# Substitutions in a minibinder against PqqD

The target is coenzyme PQQ synthesis protein D (PqqD) from Actinomycetes. Its site is mostly helical and rich in acidic residues, with some nonpolar side chains and adjoining loops.

Target sequence: MERVEAELLTDGGNNAVVRLPGRRFFGLLIQGDSLSILRSDFAEVVEAFDQGDAAGARETAGLLLADLDALLMRYSTALDAHDIPRPY

Starting minibinder, 92 residues: SPFVDMLLVPGLTPAQRSGRIDRLLRRIGRRIAELQRNLGDQNRAQTRASTDFYIRLLQEIERRAGGYMSPEQREINRELLRAAQEVRRLLQ

Computed backbone of the complex, before any changes:
């Protein structure tokens, strides 16, 4: 196990905006359990297609996209608060 | 709620509607379980707001889509509601 210091732009809660040593860009922290949930949400888009519900799949994908947009907003808001330009 | 609106779209086959209900309930379940695992997090206000959202969503599903749900789906909805309410109580 290695211990390092990192730059934190937010509190240390879920989805913290952080930069690890030696990295150029800040990242968004996603805990392993949250990552598994994101994967499962996306798997249900595939399930809806497999069940012949393309419209339902599209709507589910739209909700997932909205979740990602919210994460990007958290990320960009944190950068803006520190006068850091977005890397994208 | 657009989540519940998707359950009520005219022209869905019974199988399509049941599938949408199942996926929505599983999605909610994953989110409540995440909230339970993170009760010790520093961001209690955000956790409370998320929990309140799922309580209201589960109540809306019962109210608006309950007639389309199997007894098994209704029981899952009630169990999820109880779980979300317990999380809310622990957040004070």
């Amino acid at each position: 196990m290695e211990r390092v210091e990192a730059e934190l732009l937010t509190d240390g809660g879920n989805n913290a905006v952080v930069r690890l040593p030696g990295r150029r860009f800040f990242g968004l922290l996603i805990q392993g359990d949250s990552l598994s949930i994101l994967r499962s949400d996306f798997a249900e888009v595939v399930e809806a297609f497999d069940q012949g519900d393309a419209a339902g799949a599209r709507e589910t994908a739209g909700l997932l996209l909205a979740d990602l947009d919210a994460l990007l907003m958290r990320y960009s808001t944190a950068l803006d608060a520190h006068d850091i330009p977005r890397p994208y | 709620s657009p989540f519940v609106d998707m359950l009520l779209v005219p022209g869905l086959t019974p199988a399509q509607r049941s599938g949408r209900i199942d996926r929505l309930l599983r999605r909610i379940g994953r989110r409540i379980a995440e909230l339970q695992r993170n009760l010790g997090d520093q961001n209690r206000a955000q956790t409370r707001a998320s929990t309140d959202f799922y309580i209201r969503l589960l109540q809306e599903i019962e109210r608006r889509a309950g007639g389309y749900m199997s007894p098994e789906q209704r029981e899952i909805n009630r169990e999820l509601l109880r779980a979300a309410q317990e999380v809310r109580r622990l957040l004070q």

Structures and outcomes are computed rather than measured, with each effect judged by comparing predicted interfaces. Every candidate is made from, and compared with, the best design so far, called the template.

## Around the target's Asp53 and Asp41

What do M6Q and Q16N do together? Predicted affinity rises, and this candidate becomes the template. Binder Gln6 rests against target Glu59, as methionine does. Asn16 trades a hydrogen bond to the target's Gly52 backbone for packing against Asp53. These contacts do not clearly explain the gain, and neither substitution can be credited alone.

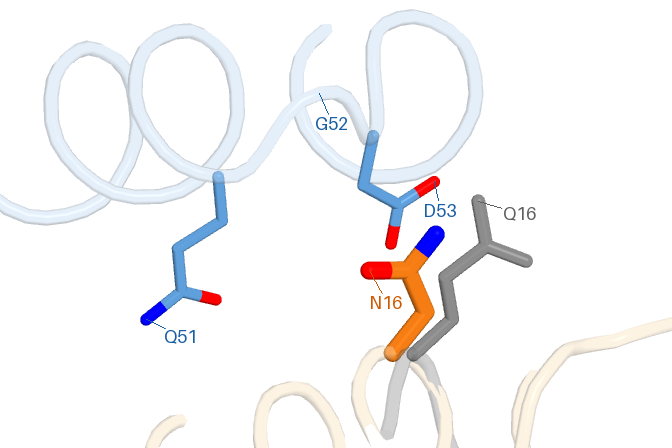
Q16N near Gln51, Gly52 and Asp53, with the old side chain gray, the new one orange and target residues blue. Here and below, any dashes link polar atoms that lie close in one sampled model; a bond that most other predictions lack is treated as absent in the text.

How does R27N compare? It scores far below the template. Binder Arg27 forms salt bridges with target Asp41 and Asp67, whereas asparagine offers a hydrogen bond to Asp41. Packing against target Leu63 survives and other contacts shift, but lost charge and reach probably dominate.

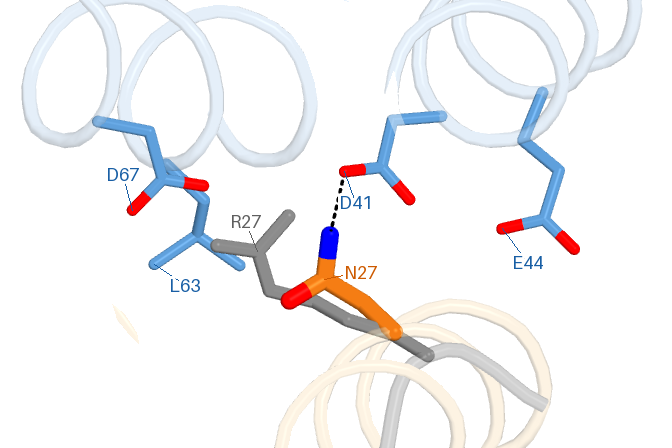
R27N among target Asp41, Glu44, Leu63 and Asp67.

What follows from R20I with E34Y? Predicted affinity falls sharply, and the binder cannot be placed reliably. In the template, Arg20 pairs with target Asp53, while Glu34 hydrogen-bonds to target Ser34 and touches Ile37. Isoleucine cannot form a salt bridge, a plausible cause, though tyrosine may contribute.

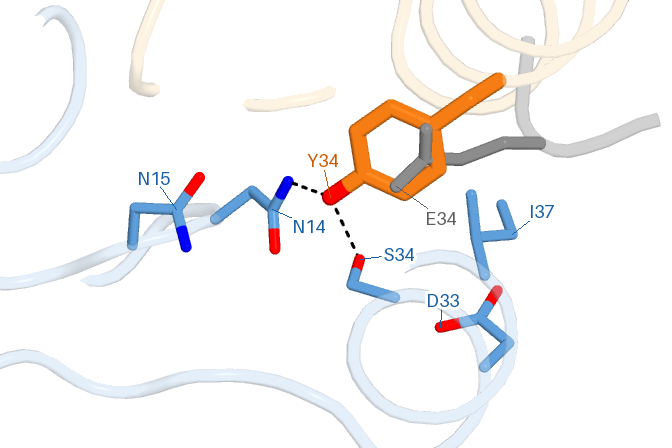
E34Y near target Asn14, Asp33, Ser34 and Ile37.

Does N16S change the picture? It is computed to be unfavorable. Binder Asn16 lies against target Asp53, which the shorter serine hardly reaches, suggesting that this contact is useful.

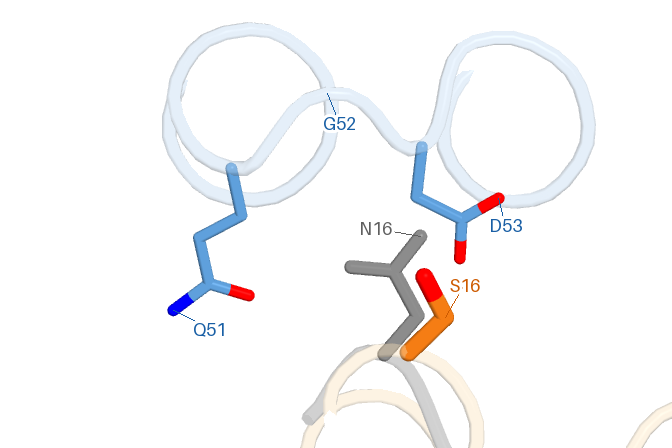
N16S beside target Gln51, Gly52 and Asp53.

## Along the target's helix from Asp33 to Ala48

What happens with P2K and E34R? The modelled interface improves, and both substitutions enter the template. Binder Lys2 grazes target Leu63, where proline has no steady contact. Arg34 keeps the packing against target Ile37 but loses the hydrogen bond to Ser34. Added positive charge may suit the acidic site, though the substitutions' shares are unknown.

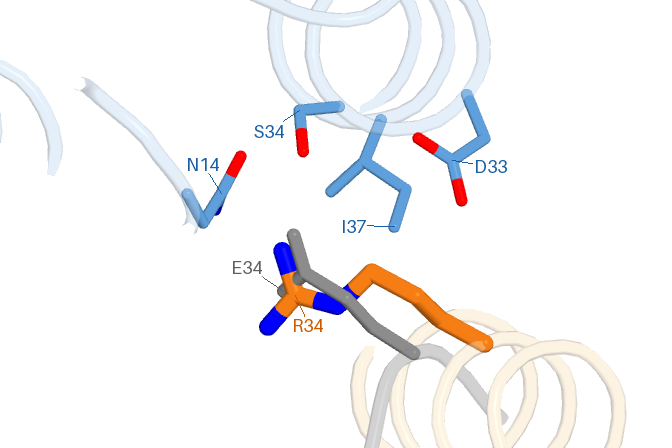
E34R near target Asn14, Asp33, Ser34 and Ile37.

How does R30K fare? Predicted affinity is much lower, with no dependable binding arrangement. Binder Arg30 lies along target Ile37 and Ser40 while bridging Asp41 and Glu44. Lysine keeps the charge, so arginine's longer reach and broad, hydrogen-bonding guanidinium group probably matter.

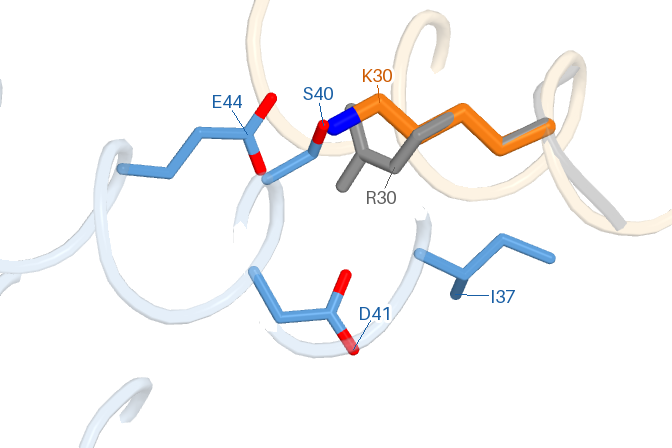
R30K laid onto the template's pose, with target Ile37, Ser40, Asp41 and Glu44.

What is the effect of R23Y? The modelled interface deteriorates severely, leaving the binder's placement uncertain. Its Arg23 packs against target Glu44, Glu47 and Ala48, forms salt bridges with Glu47 and Asp53, and hydrogen-bonds to Gln51. A rigid, neutral ring presumably cannot reproduce this network.

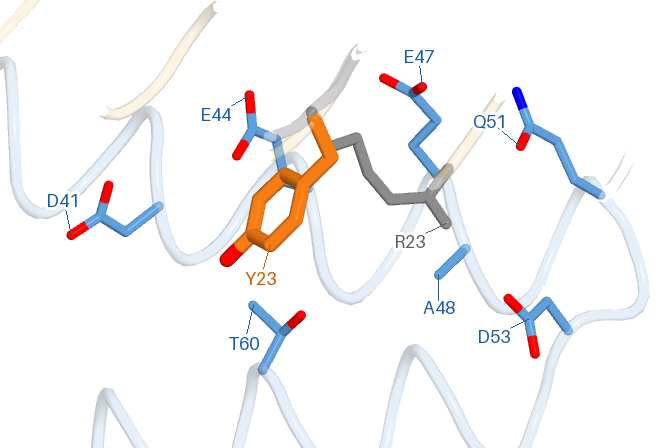
R23Y overlaid on the template's pose, near target Glu44, Glu47, Ala48, Gln51 and Asp53.

Where does a candidate with F3L and R20M stand? It scores far below the template and has no convincing docked position. Binder Phe3 normally contacts target Leu63, and Arg20 pairs with target Asp53. Leucine offers less packing surface and methionine no charge, so either could be responsible.

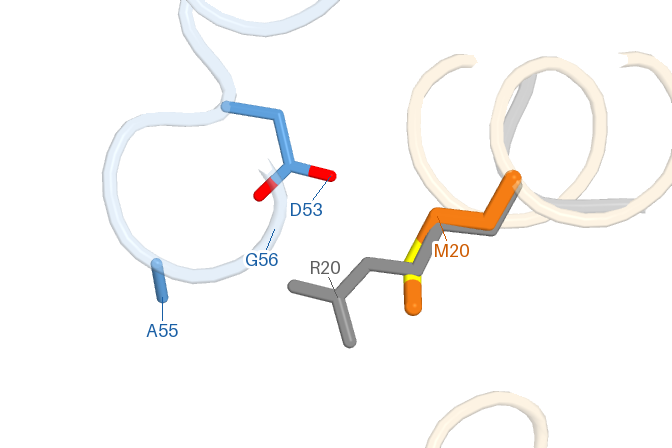
R20M in the template's pose, beside target Asp53, Ala55 and Gly56.

## Facing the target's Asp41, Glu44 and Glu47

What comes of R30L with R31K? Predicted affinity falls steeply, and no reliable complex emerges. Both binder arginines pair with target Asp41 in the template. Leucine cannot do so, although lysine might. Given the R30K result, losing Arg30 could be enough.

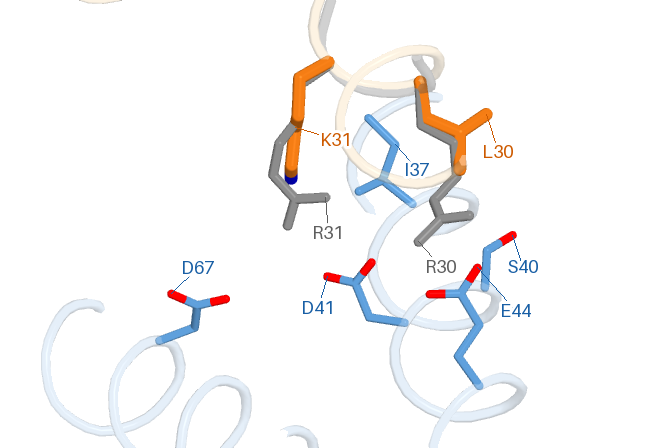
R30L and R31K on the template's pose, with target Ile37, Asp41, Glu44 and Asp67.

And R26S with R30Q? The pair is computed to be strongly unfavorable, and its binding geometry is unresolved. Binder Arg26 bridges target Glu44 and Glu47, sharing Glu44 with binder Arg30. The replacements are polar but neutral, suggesting that hydrogen bonding alone cannot sustain this network.

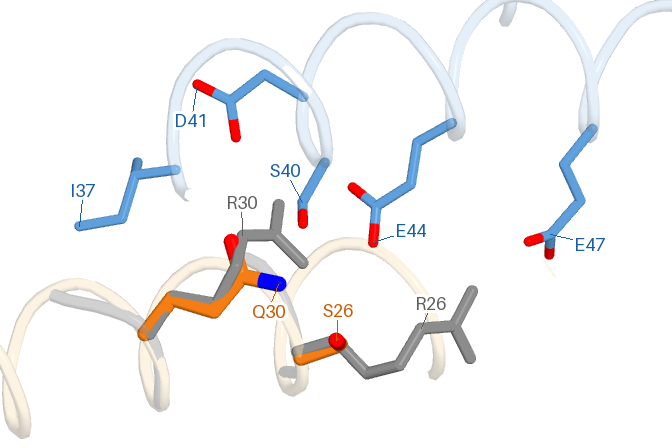
R26S and R30Q on the template's pose, facing target Asp41, Glu44 and Glu47.

How do R23T and R30K behave together? This candidate scores far below the template, without a trustworthy pose. Threonine lacks the length and charge with which binder Arg23 engages target Glu47 and Asp53. However, R30K is very costly alone, so threonine's effect cannot be separated.

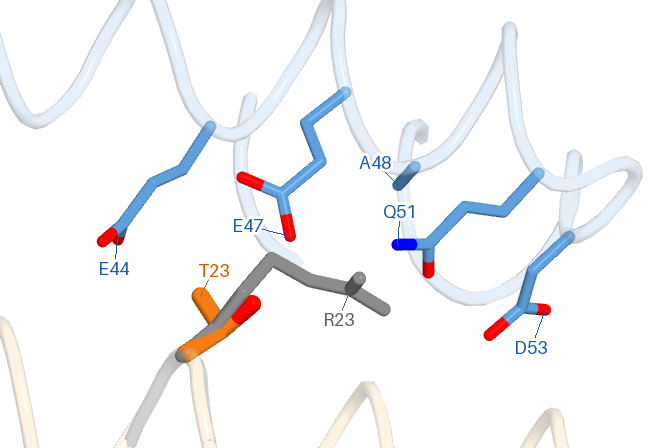
R23T laid onto the template's pose, near target Glu47, Gln51 and Asp53.

What results from K2A with R26K? Predicted affinity is far lower, and the binder's position is uncertain. Its Lys2 only brushes target Leu63, so disturbing Arg26's salt bridges to target Glu44 and Glu47 seems the likelier cause, though it is not isolated.

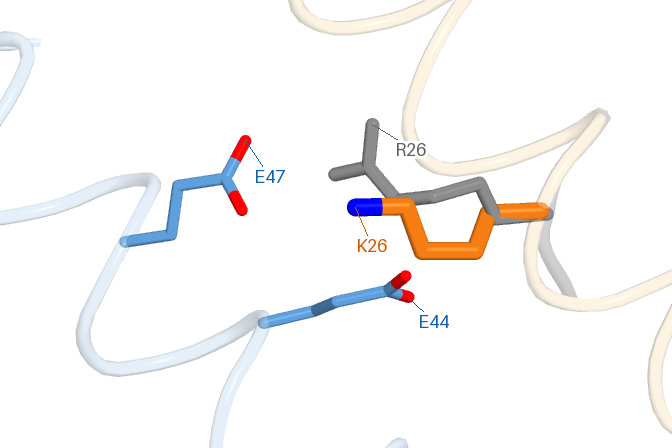
R26K overlaid on the template's pose, opposite target Glu44 and Glu47.

What does R27K do? The modelled interface deteriorates greatly, with no credible placement. Binder Arg27 links target Asp41 and Asp67 while leaning on Leu63. Since asparagine and lysine both fare badly, this position appears to need arginine's particular reach and shape.

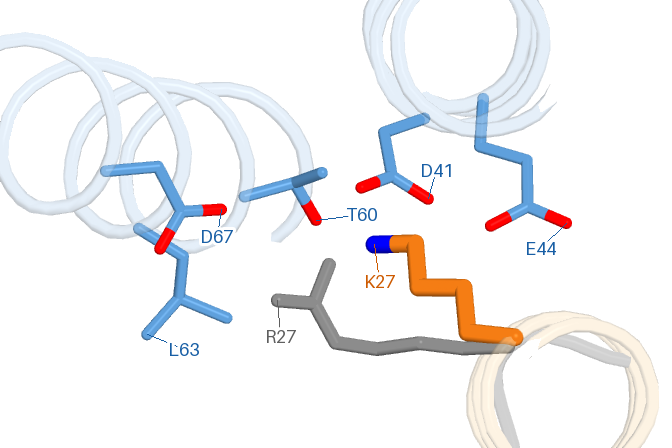
R27K in the template's pose, among target Asp41, Leu63 and Asp67.

How does R20P combine with R30G? Predicted affinity falls heavily, and the complex is poorly defined. The substitutions remove side chains that pair with target Asp53, Asp41 and Glu44. Proline and glycine also tend to destabilize helices, so the binder's second helix may itself suffer.

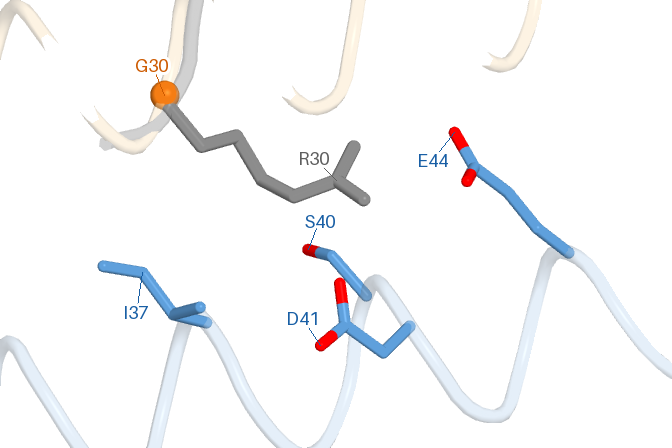
R30G on the template's pose, beside target Ile37, Ser40, Asp41 and Glu44.

What about R26E with R37L? The candidate scores far below the template and cannot be positioned with confidence. Binder Glu26 would face target Glu44 and Glu47, turning attraction into repulsion. That probably matters more than replacing binder Arg37, which only skims target Asp33 here, but the effects are not separated.

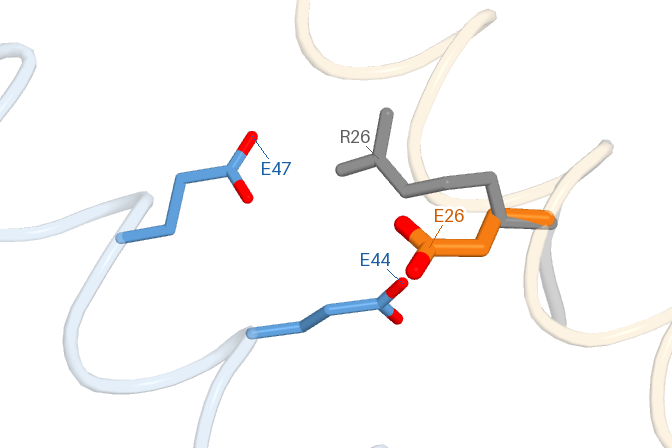
R26E laid onto the template's pose, facing target Glu44 and Glu47.

## Around the target's Ile37 and nearby loops

Which way does R31L move the design? Predicted affinity is lower. The binder's salt bridge from Arg31 to target Asp41 gives way to a faint leucine contact with target Ile37, and binder Arg30 loses its packing on that isoleucine. The marginal nonpolar contact apparently cannot compensate.

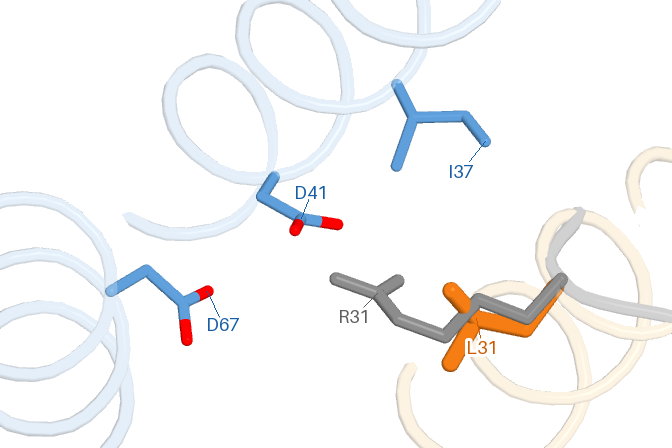
R31L near target Ile37, Asp41 and Asp67.

What is the outcome of R34W? It scores above the template and is carried forward. Binder Trp34 retains contact with target Ile37, adds packing against Asn14 and hydrogen-bonds to Ser34. Binder Asn38 also gains a hydrogen bond to target Gln31. Tryptophan's broad ring and NH group plausibly suit this partly polar, partly nonpolar patch.

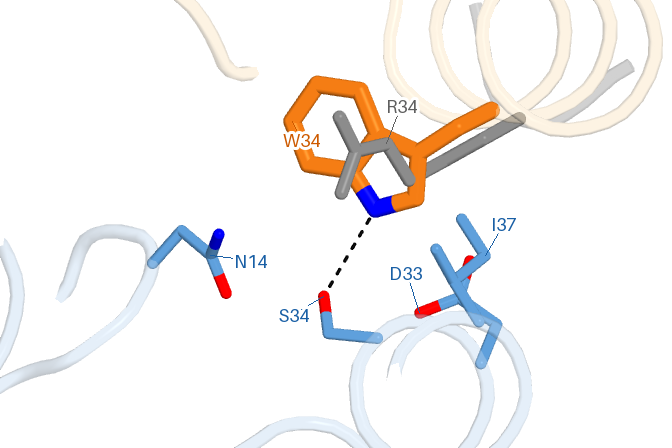
R34W among target Asn14, Asp33, Ser34 and Ile37.

How do R26G and N38K turn out? Together they are computed to be highly unfavorable. Binder Lys38 keeps a hydrogen bond to target Gln31 and replaces the one to Asp33 with a salt bridge. Gly26, however, loses the bridges to target Glu44 and Glu47. Binder Arg23 also loses its bridge to Glu47, while Arg30 and Trp34 lose packing against target Ile37 and Asn14, respectively. These losses seem to outweigh the new charge pair.

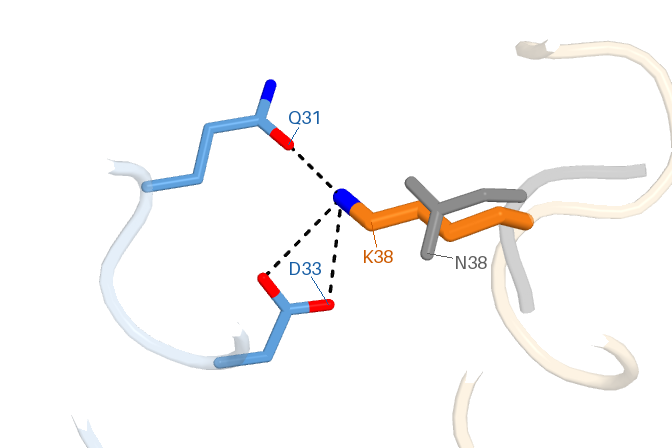
N38K beside target Gln31 and Asp33.

## The whole interface

The best design carries P2K, M6Q, Q16N and E34W. It scores far above the start, and its interface is predicted with confidence.

Final sequence: SKFVDQLLVPGLTPANRSGRIDRLLRRIGRRIAWLQRNLGDQNRAQTRASTDFYIRLLQEIERRAGGYMSPEQREINRELLRAAQEVRRLLQ

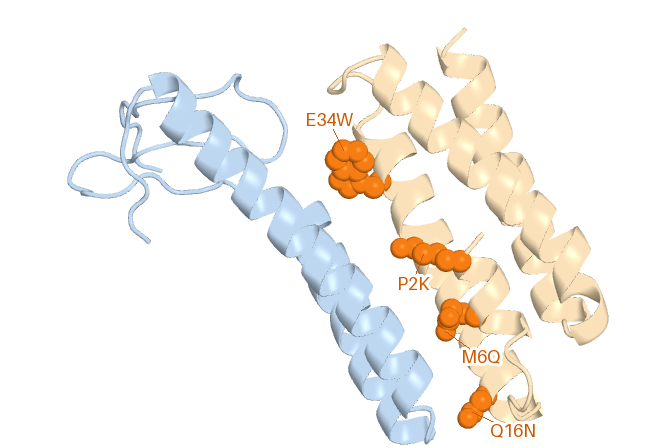
The final complex, with the target pale blue, the binder pale orange and side chains that differ from the start as orange spheres.

The predictions favor a binder helix that presents a row of arginines to the target's acidic surface. Single substitutions give the strongest support to binder Arg23, Arg27 and Arg30, with a smaller penalty for replacing Arg31. Arg20 and Arg26 also look important, although their evidence comes from paired substitutions.

Around that row, the predictions favor tryptophan at binder position 34, against target Asn14 and Ile37, and asparagine over serine at position 16. Binder Phe3, Gln6, Arg37 and Asn38 supply further contacts whose individual value is untested.

The changes to avoid, according to these predictions, are those that shorten, neutralize or reverse the charge of the central arginines. Even lysine is strongly disfavored at binder positions 27 and 30, suggesting that this target wants arginine's geometry along with its charge.